Mutations in a nanobody designed against Cas2

The target was the CRISPR-associated endonuclease Cas2 from Hyphomicrobiales.

Target sequence: MSQTKVLAVFCYDVSKDHARNKLADLLETEAVRVQESVFEGWMSERRAHAIGEKAVRLIASDDSLRIYVLPLGSAMRTFTFGATPPVEADEFHLL

Starting nanobody, numbered sequentially along the chain: DVQLVESGGGLVQPGGSLRLSCAASESISGWPFVAWYRQGPGEQRELVAVIDSDGDPNYADSVKGRFTISRDNAKNMVYLLMSNLRPEDTAVYYCNRGVLSPWGQGTQVTVSS

Predicted structure:
Amino acid sequence: MSQTKVLAVFCYDVSKDHARNKLADLLETEAVRVQESVFEGWMSERRAHAIGEKAVRLIASDDSLRIYVLPLGSAMRTFTFGATPPVEADEFHLL
Amino acid sequence: DVQLVESGGGLVQPGGSLRLSCAASESISGWPFVAWYRQGPGEQRELVAVIDSDGDPNYADSVKGRFTISRDNAKNMVYLLMSNLRPEDTAVYYCNRGVLSPWGQGTQVTVSS
């Protein structure tokens, strides 16, 4: 039996470059970058929460991560304006 | 950069079947998910089906029981088997790894008598 997926939207505000890069590396294994500090992915709500618990260990106490959970039926009620977001980053952006 | 190319669309009568294919330019075995979307005339693009790395699918309510998503990691292919097609399934179908990643040209499915 499959577990219901949601569109999980990860938004962060992380000051230190090292911590921000580590958080982005974690998120890239689970989701796709859609803005400079925003990732989206189809996953179970439980998985999204588990990612959040891992992520909090990578950031400072004055940093933030928010996870919005959009049920499958409502995920496409998202509006976008302006320029095309960045394409997915790959390993060649390591440094 | 990953390229995804859709194919397999066409004209089909109501009640008919089609299998859409999505060819990836790289190995898909590590992808956490991949999905099919569609956009009908004058409509917003909508999720049709998504499949994760464990092979667990989810479907939009409008296609449950009629469509089947699958992935073949050995061939770097994602498929959408569409059965019992209805006129409202008429759309351009797209596969994509993300939601806002660049979209291909898609493949047109037209269900008409």

All structures and binding outcomes described here were predicted by computation, not measured.

The first mutant was N58D+L100R. In the binder's CDR2, Asn58 had contacted target Thr4, Lys5 and Leu72 and hydrogen-bonded to Lys5; in CDR3, Leu100 had rested against target Val34 and Pro85. With both mutations, the binder was predicted to bind more readily, and this became the best design so far. The pose shifted. Asp58 kept Leu72 and a hydrogen bond to the Lys5 backbone, while binder Asp56 lost its backbone bond to Lys5. Arg100 retained the leucine's contacts and added a hydrogen bond to the Val34 backbone. That bond, or the extra negative charge near Lys5, may have helped, but the two could not be separated.

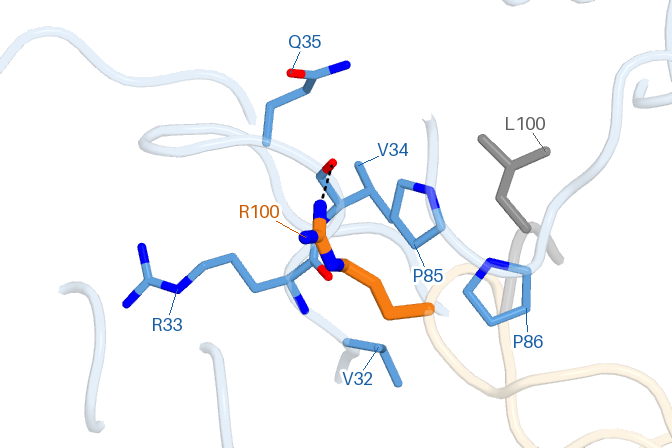
L100R near target Val32, Val34 and Pro85, with the old binder laid onto the new pose, the old side chain gray, the new one orange and target residues blue. In every panel, a dashed line is a polar contact in that particular model; some don't hold up in repeat predictions, and the text doesn't count them.

F33L changed a CDR1 phenylalanine that lay against target Val32, Gly41 and Trp42. In the model, this mutant engaged the target far less strongly than the best design so far. It could not be placed reliably on Cas2. A flat ring probably suited the strand surface at Gly41, which has no side chain, better than a branched leucine did.

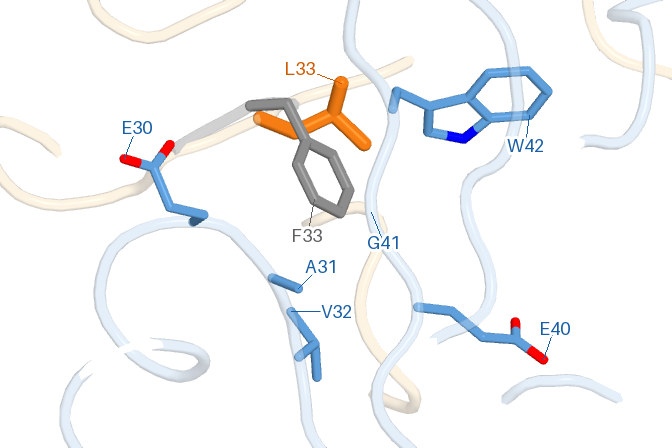
F33L near target Val32, Gly41 and Trp42, with the mutant laid onto the earlier design's pose.

V99L+R100L+S101G altered three consecutive CDR3 residues. Val99 had only grazed target Glu40, Arg100 had contacted Val34 and Pro85, and Ser101 had no lasting partner. With these mutations the complex was expected to form more readily, and all three were carried forward. The pose moved again. Leu99 met target Leu7, Trp42 and Met76, and Leu100 met Val34, Thr80 and Pro85, while Gly101 made no consistent contact. Binder Arg45 and Arg97 also reached target Met76 and Val32, respectively. Covering the hydrophobic patch around Leu7 was a plausible benefit, perhaps aided by glycine's flexibility, though no single mutation could be credited.

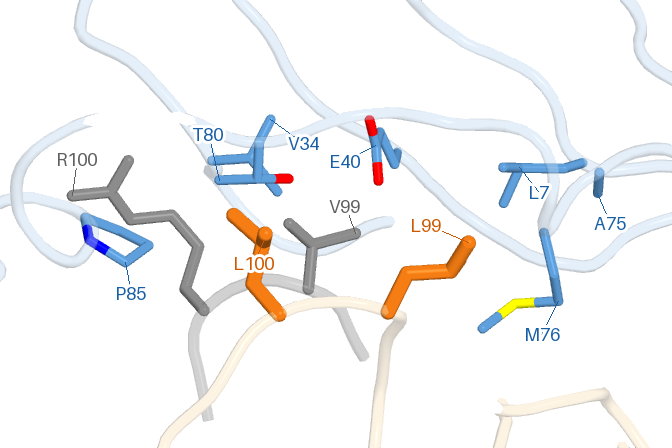
R100L and V99L near target Leu7, Val34, Met76 and Pro85, with the old binder laid onto the new pose.

V50H replaced a CDR2 valine that sat against target Lys5 and Trp42. Carrying V50H, the modelled complex appeared much less stable than that of the best design so far. No dependable binding arrangement emerged. The larger, polar imidazole may have fitted poorly into a space suited to a compact nonpolar group.

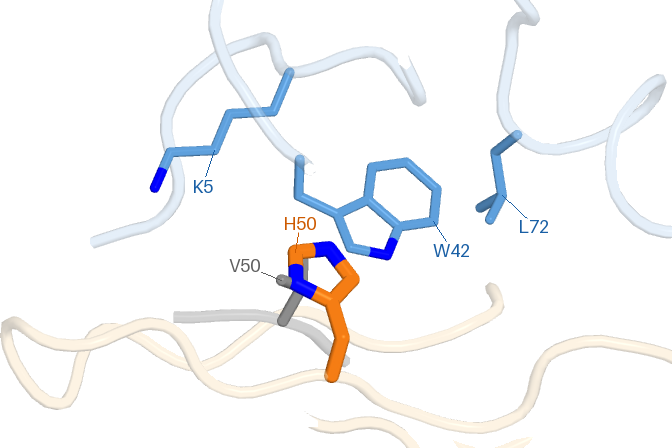
V50H beside target Lys5, Trp42 and Leu72.

D58N restored the starting residue in place of an aspartate that hydrogen-bonded to the target's Lys5 backbone and touched Leu72. The predictions suggested that this mutant bound far less strongly than the best design so far. Its position on the target was uncertain. Because the two side chains are nearly the same size, the result pointed to a role for negative charge near Lys5. Asparagine had supported an interface in the starting design, however, so the preference may have depended on the shifted pose.

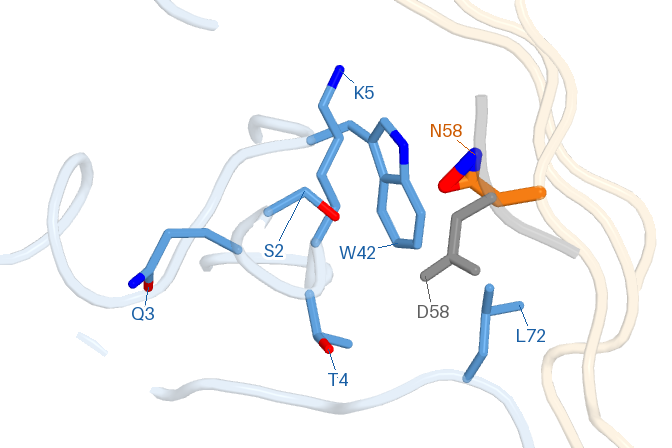
D58N near target Thr4, Lys5 and Leu72.

Y59E introduced an acid at a CDR2 position that only brushed target Leu72. Given Y59E, the binder was predicted to bind about as before, and the mutation was not kept. Glu59 was just as distant from the target, which probably explained why so different a side chain mattered so little.

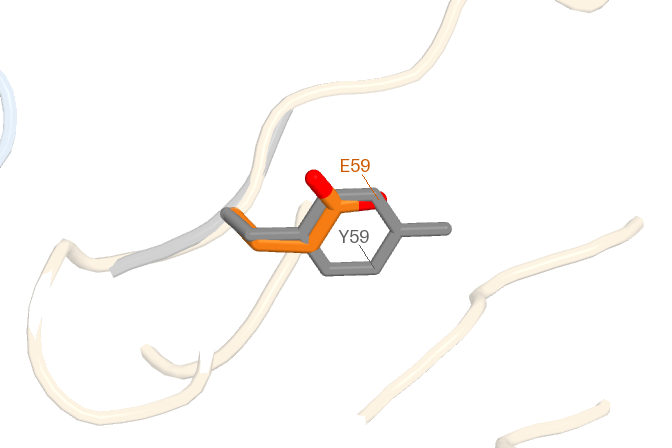
Y59E, with no target residue near enough to be drawn.

D58E lengthened the binder's acid beside target Lys5 and Leu72 by one methylene group. As computed, the mutant engaged the target much less strongly than the best design so far. No reliable pose was found. Charge alone was evidently insufficient, and the short reach of aspartate may have been needed to meet the Lys5 backbone.

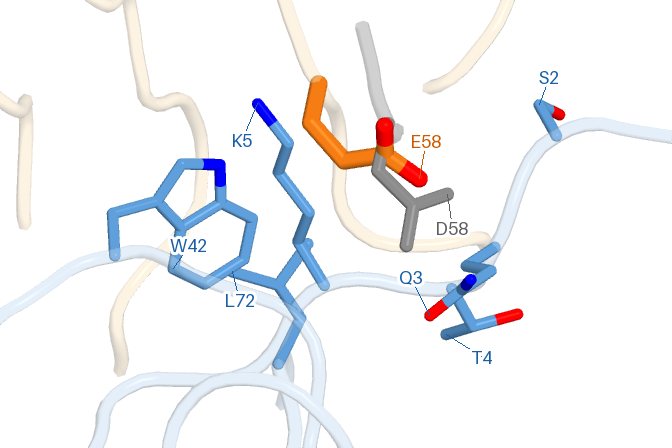
D58E near target Lys5, Trp42 and Leu72.

L100M exchanged the binder leucine that contacted target Val34, Thr80 and Pro85 for an unbranched hydrophobic residue. The complex was expected to form about as readily after this mutation, so leucine stayed. Met100 kept Val34 and Thr80 but not Pro85, suggesting that the exact nonpolar fit here was of little consequence.

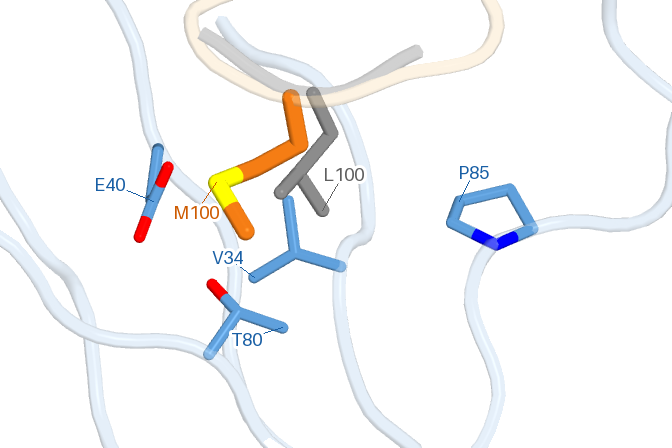
L100M near target Val34, Thr80 and Pro85.

L100R put arginine back in place of the same leucine, removing a purely nonpolar partner for target Val34, Thr80 and Pro85. Carrying L100R, the predicted complex appeared more stable, and the mutant became the best design so far. This time Arg100 formed a salt bridge with target Glu40 and lay against Thr78. Binder Phe33 and Arg97 lost contact with target Val32, as did binder Arg45 with target Met76. The charge pair apparently outweighed these losses. Arginine had not made this bridge in the first mutant, so its role seemed to depend on the surrounding loop and pose.

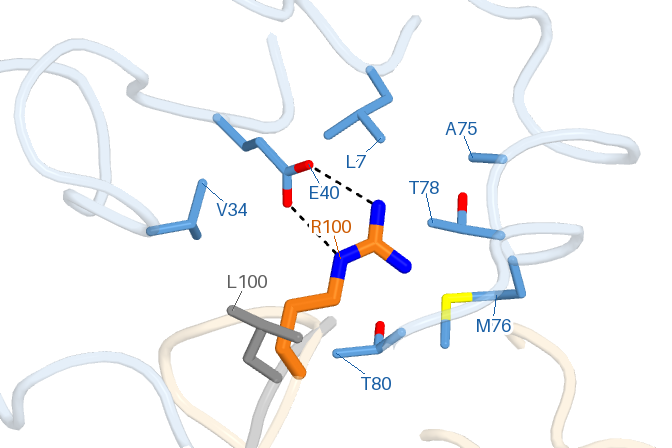
L100R near target Val34, Glu40 and Thr78.

D58H placed an imidazole where the binder's aspartate bonded to the backbone of target Lys5 and contacted Leu72. Modelling suggested that this mutant bound far less strongly than the best design so far. His58 touched Thr4, Lys5 and Leu72 but lacked the hydrogen bond, and binder Asp56 lost its own bond to the target's Gln3 backbone. Added bulk apparently could not replace the charge and polar bonding along this N-terminal stretch.

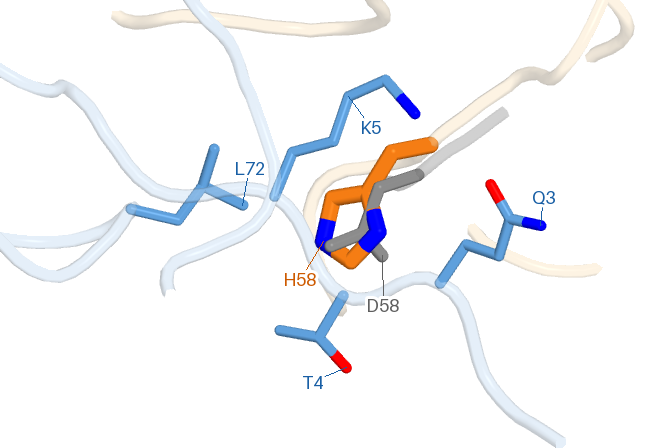
D58H near target Thr4, Lys5 and Leu72.

F33S+L99W shrank one binder residue and enlarged another. Phe33 had covered target Gly41 and Trp42, and Leu99 had contacted Leu7 and Trp42. So mutated, the binder was predicted to bind much less readily. Ser33 scarcely reached Trp42, while Trp99 met Leu7, Met76 and Thr78 but not Trp42. Binder Arg100 lost both its Glu40 salt bridge and its Thr78 contact, and gains by binder Pro57 and Asp58 at target Ser2 and Thr4 did not compensate. A gap at position 33, crowding of Arg100 by the tryptophan, or both could have been responsible.

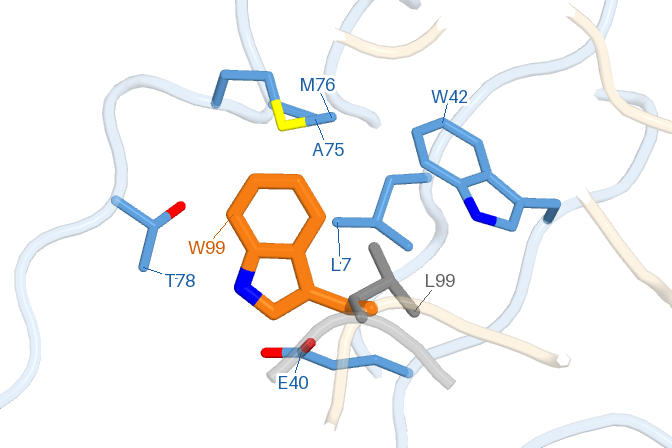
L99W near target Leu7, Glu40, Met76 and Thr78.

R100Y substituted an aromatic residue for the arginine that paired with target Glu40 and touched Thr78. In the prediction, the mutant engaged the target less strongly than the best design so far. Tyr100 contacted both residues but, being neutral, could not form a salt bridge. This supported the inference that charge mattered more here than simply filling the space.

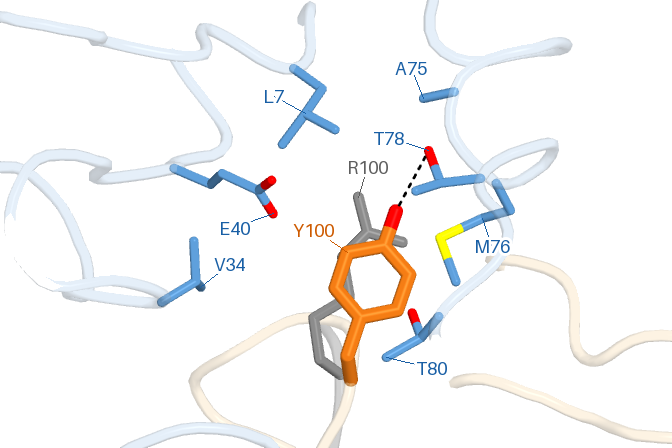
R100Y near target Glu40 and Thr78.

L99V shortened the CDR3 leucine that rested on target Leu7 and Trp42. The complex was expected to form more readily with this mutation, and it was carried forward. Val99 kept both contacts and also met Met76, which the leucine had ceased to touch by this stage. The compact, beta-branched residue probably sat better in the hydrophobic patch alongside Arg100, although valine had barely engaged the target in an earlier pose.

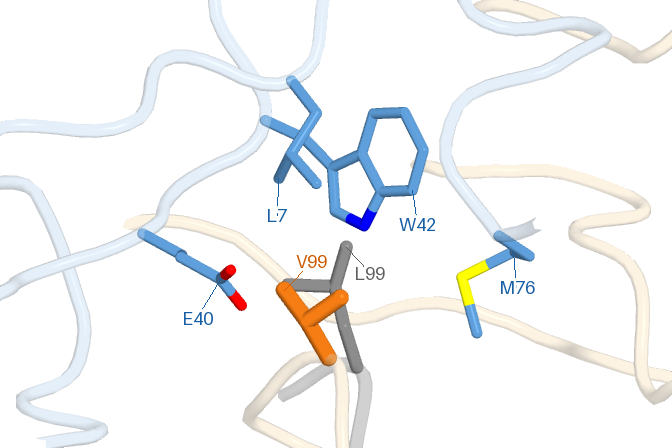
L99V near target Leu7, Trp42 and Met76.

F33K+D58Y replaced the binder's ring over target Gly41 and Trp42, together with its acid beside target Lys5 and Leu72. Carrying both mutations, the computed complex appeared far less stable than that of the best design so far. The binder could not be positioned with confidence. Lysine brought charge to a site that had held a nonpolar ring, and tyrosine brought bulk in place of a short acid; either might have sufficed.

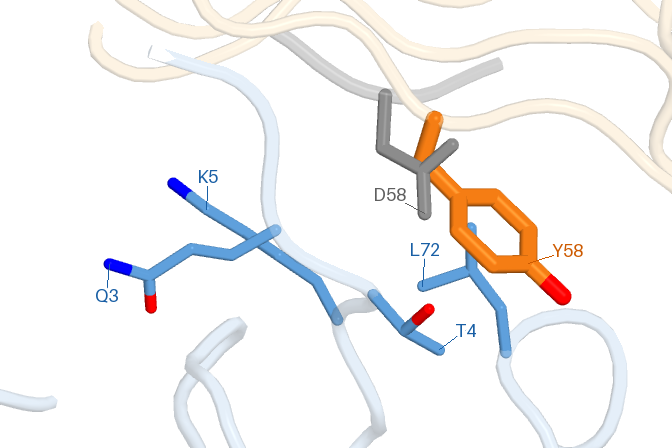
D58Y near target Thr4, Lys5 and Leu72.

D56T+V99A+R100Q involved both CDR2 and CDR3. Asp56 had touched target Ser2, hydrogen-bonded to the Gln3 backbone and formed a salt bridge with Lys5. Val99 had contacted Leu7, Trp42 and Met76, and Arg100 had paired with Glu40 and hydrogen-bonded to Thr78. It seemed from the model that the mutant bound much less strongly than the best design so far. Thr56 only skimmed Gln3 and Lys5, Ala99 retained just Leu7, and Gln100 just Thr78, although binder Arg45 and Trp103 reached target Met76. The lost charge pairs and thinner hydrophobic cover were likely causes, in unknown proportions.

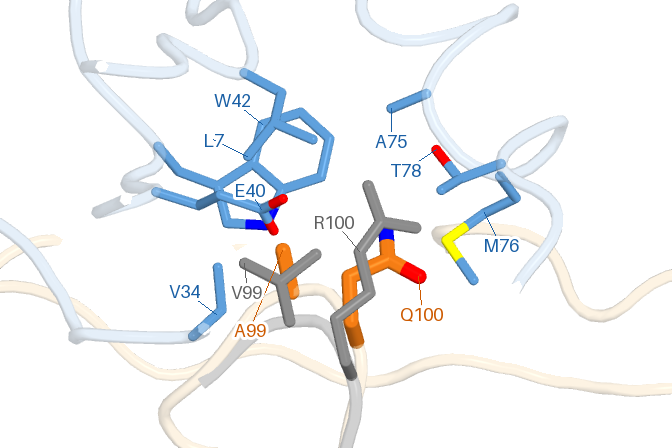
R100Q and V99A near target Leu7, Glu40, Trp42 and Thr78.

V50Q+Y59I+R100S changed the binder's Val50, which lay against target Lys5 and Trp42; Tyr59, at the fringe of Leu72; and Arg100, which bonded to Glu40 and Thr78. With these mutations, the binder was predicted to bind far less readily. No credible placement resulted. Since position 59 had tolerated glutamate, the larger polar residue at 50 and the lost charge at 100 were the likelier causes, though neither was isolated.

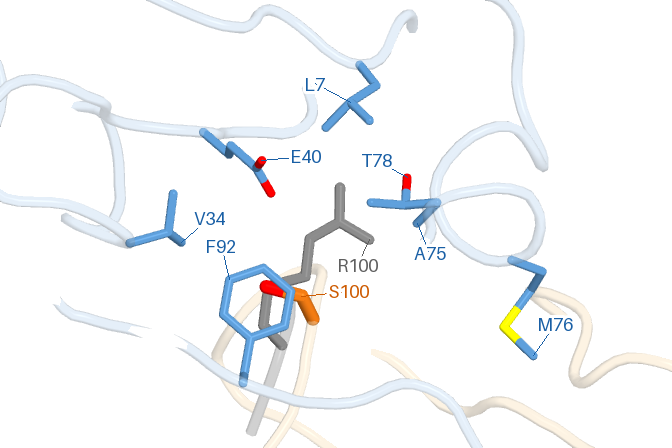
R100S near target Glu40, Met76 and Thr78.

F33L was then tried in the current background, where the binder's Phe33 contacted target Gly41 and Trp42. The modelled mutant engaged the target far less strongly than the best design so far. Once more its pose was unresolved, suggesting that the need for more than aliphatic contact here had outlasted the changes in CDR3.

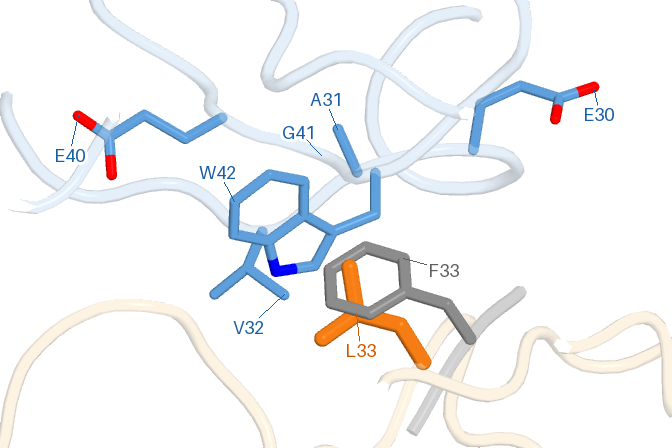
F33L near target Val32, Gly41 and Trp42.

F33H+D58L exchanged the same phenylalanine over target Gly41 and Trp42 for a polar ring, and the aspartate at target Lys5 and Leu72 for a nonpolar residue. The complex was expected to form much less readily than that of the best design so far. His33 kept the ring's contacts and hydrogen-bonded to the Trp42 backbone, and binder Arg100 gained a bond to the target's Ala75 backbone. Leu58, however, touched only Lys5, without a hydrogen bond, while binder Val50 lost Lys5 and binder Asp56 lost its bond to Gln3. The damage thus appeared to center on CDR2, but histidine at 33 was never tested alone.

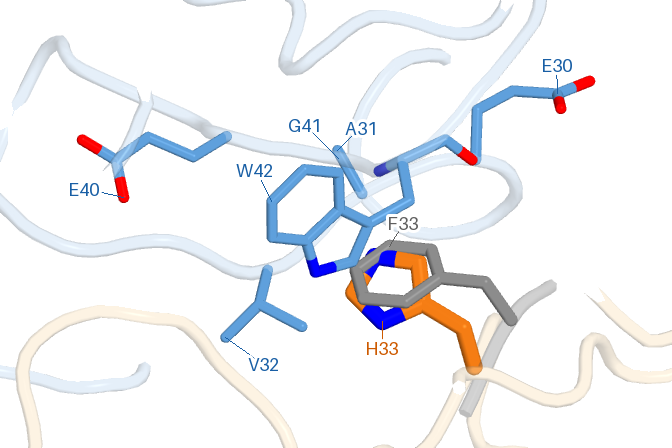
F33H near target Glu40, Gly41 and Trp42.

The best design overall was the one obtained with L99V, which differed from the start by N58D+L100R+S101G. It was predicted to bind far better than the starting nanobody, with moderate confidence in the modelled interface.

Final sequence: DVQLVESGGGLVQPGGSLRLSCAASESISGWPFVAWYRQGPGEQRELVAVIDSDGDPDYADSVKGRFTISRDNAKNMVYLLMSNLRPEDTAVYYCNRGVRGPWGQGTQVTVSS

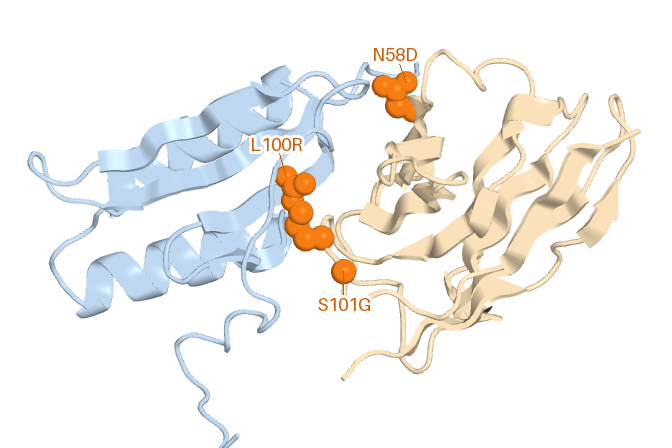
The whole final complex, with the target pale blue, the binder pale orange and side chains that differ from the start shown as orange spheres.

Taken together, the predictions favored a hydrophobic core around target Trp42, flanked by complementary charges. The core called for binder Phe33 over Gly41 and Trp42, a compact Val50 between Lys5 and Trp42, and Val99 against Leu7, Trp42 and Met76. Binder Tyr37 and Leu47 also contacted Trp42 but were never varied. On one flank, target Lys5 was best served by short acids: binder Asp58 bonding to its backbone, with Asp52 and Asp56 forming salt bridges. On the other, target Glu40 and Thr78 favored arginine at binder position 100 over the neutral residues tried. Position 59 appeared permissive, and the contribution of Gly101 was never isolated. The predictions argued against replacing the ring at 33 with a non-aromatic residue, putting larger polar groups at 50, lengthening or neutralizing the acid at 58, and giving up the positive charge at 100.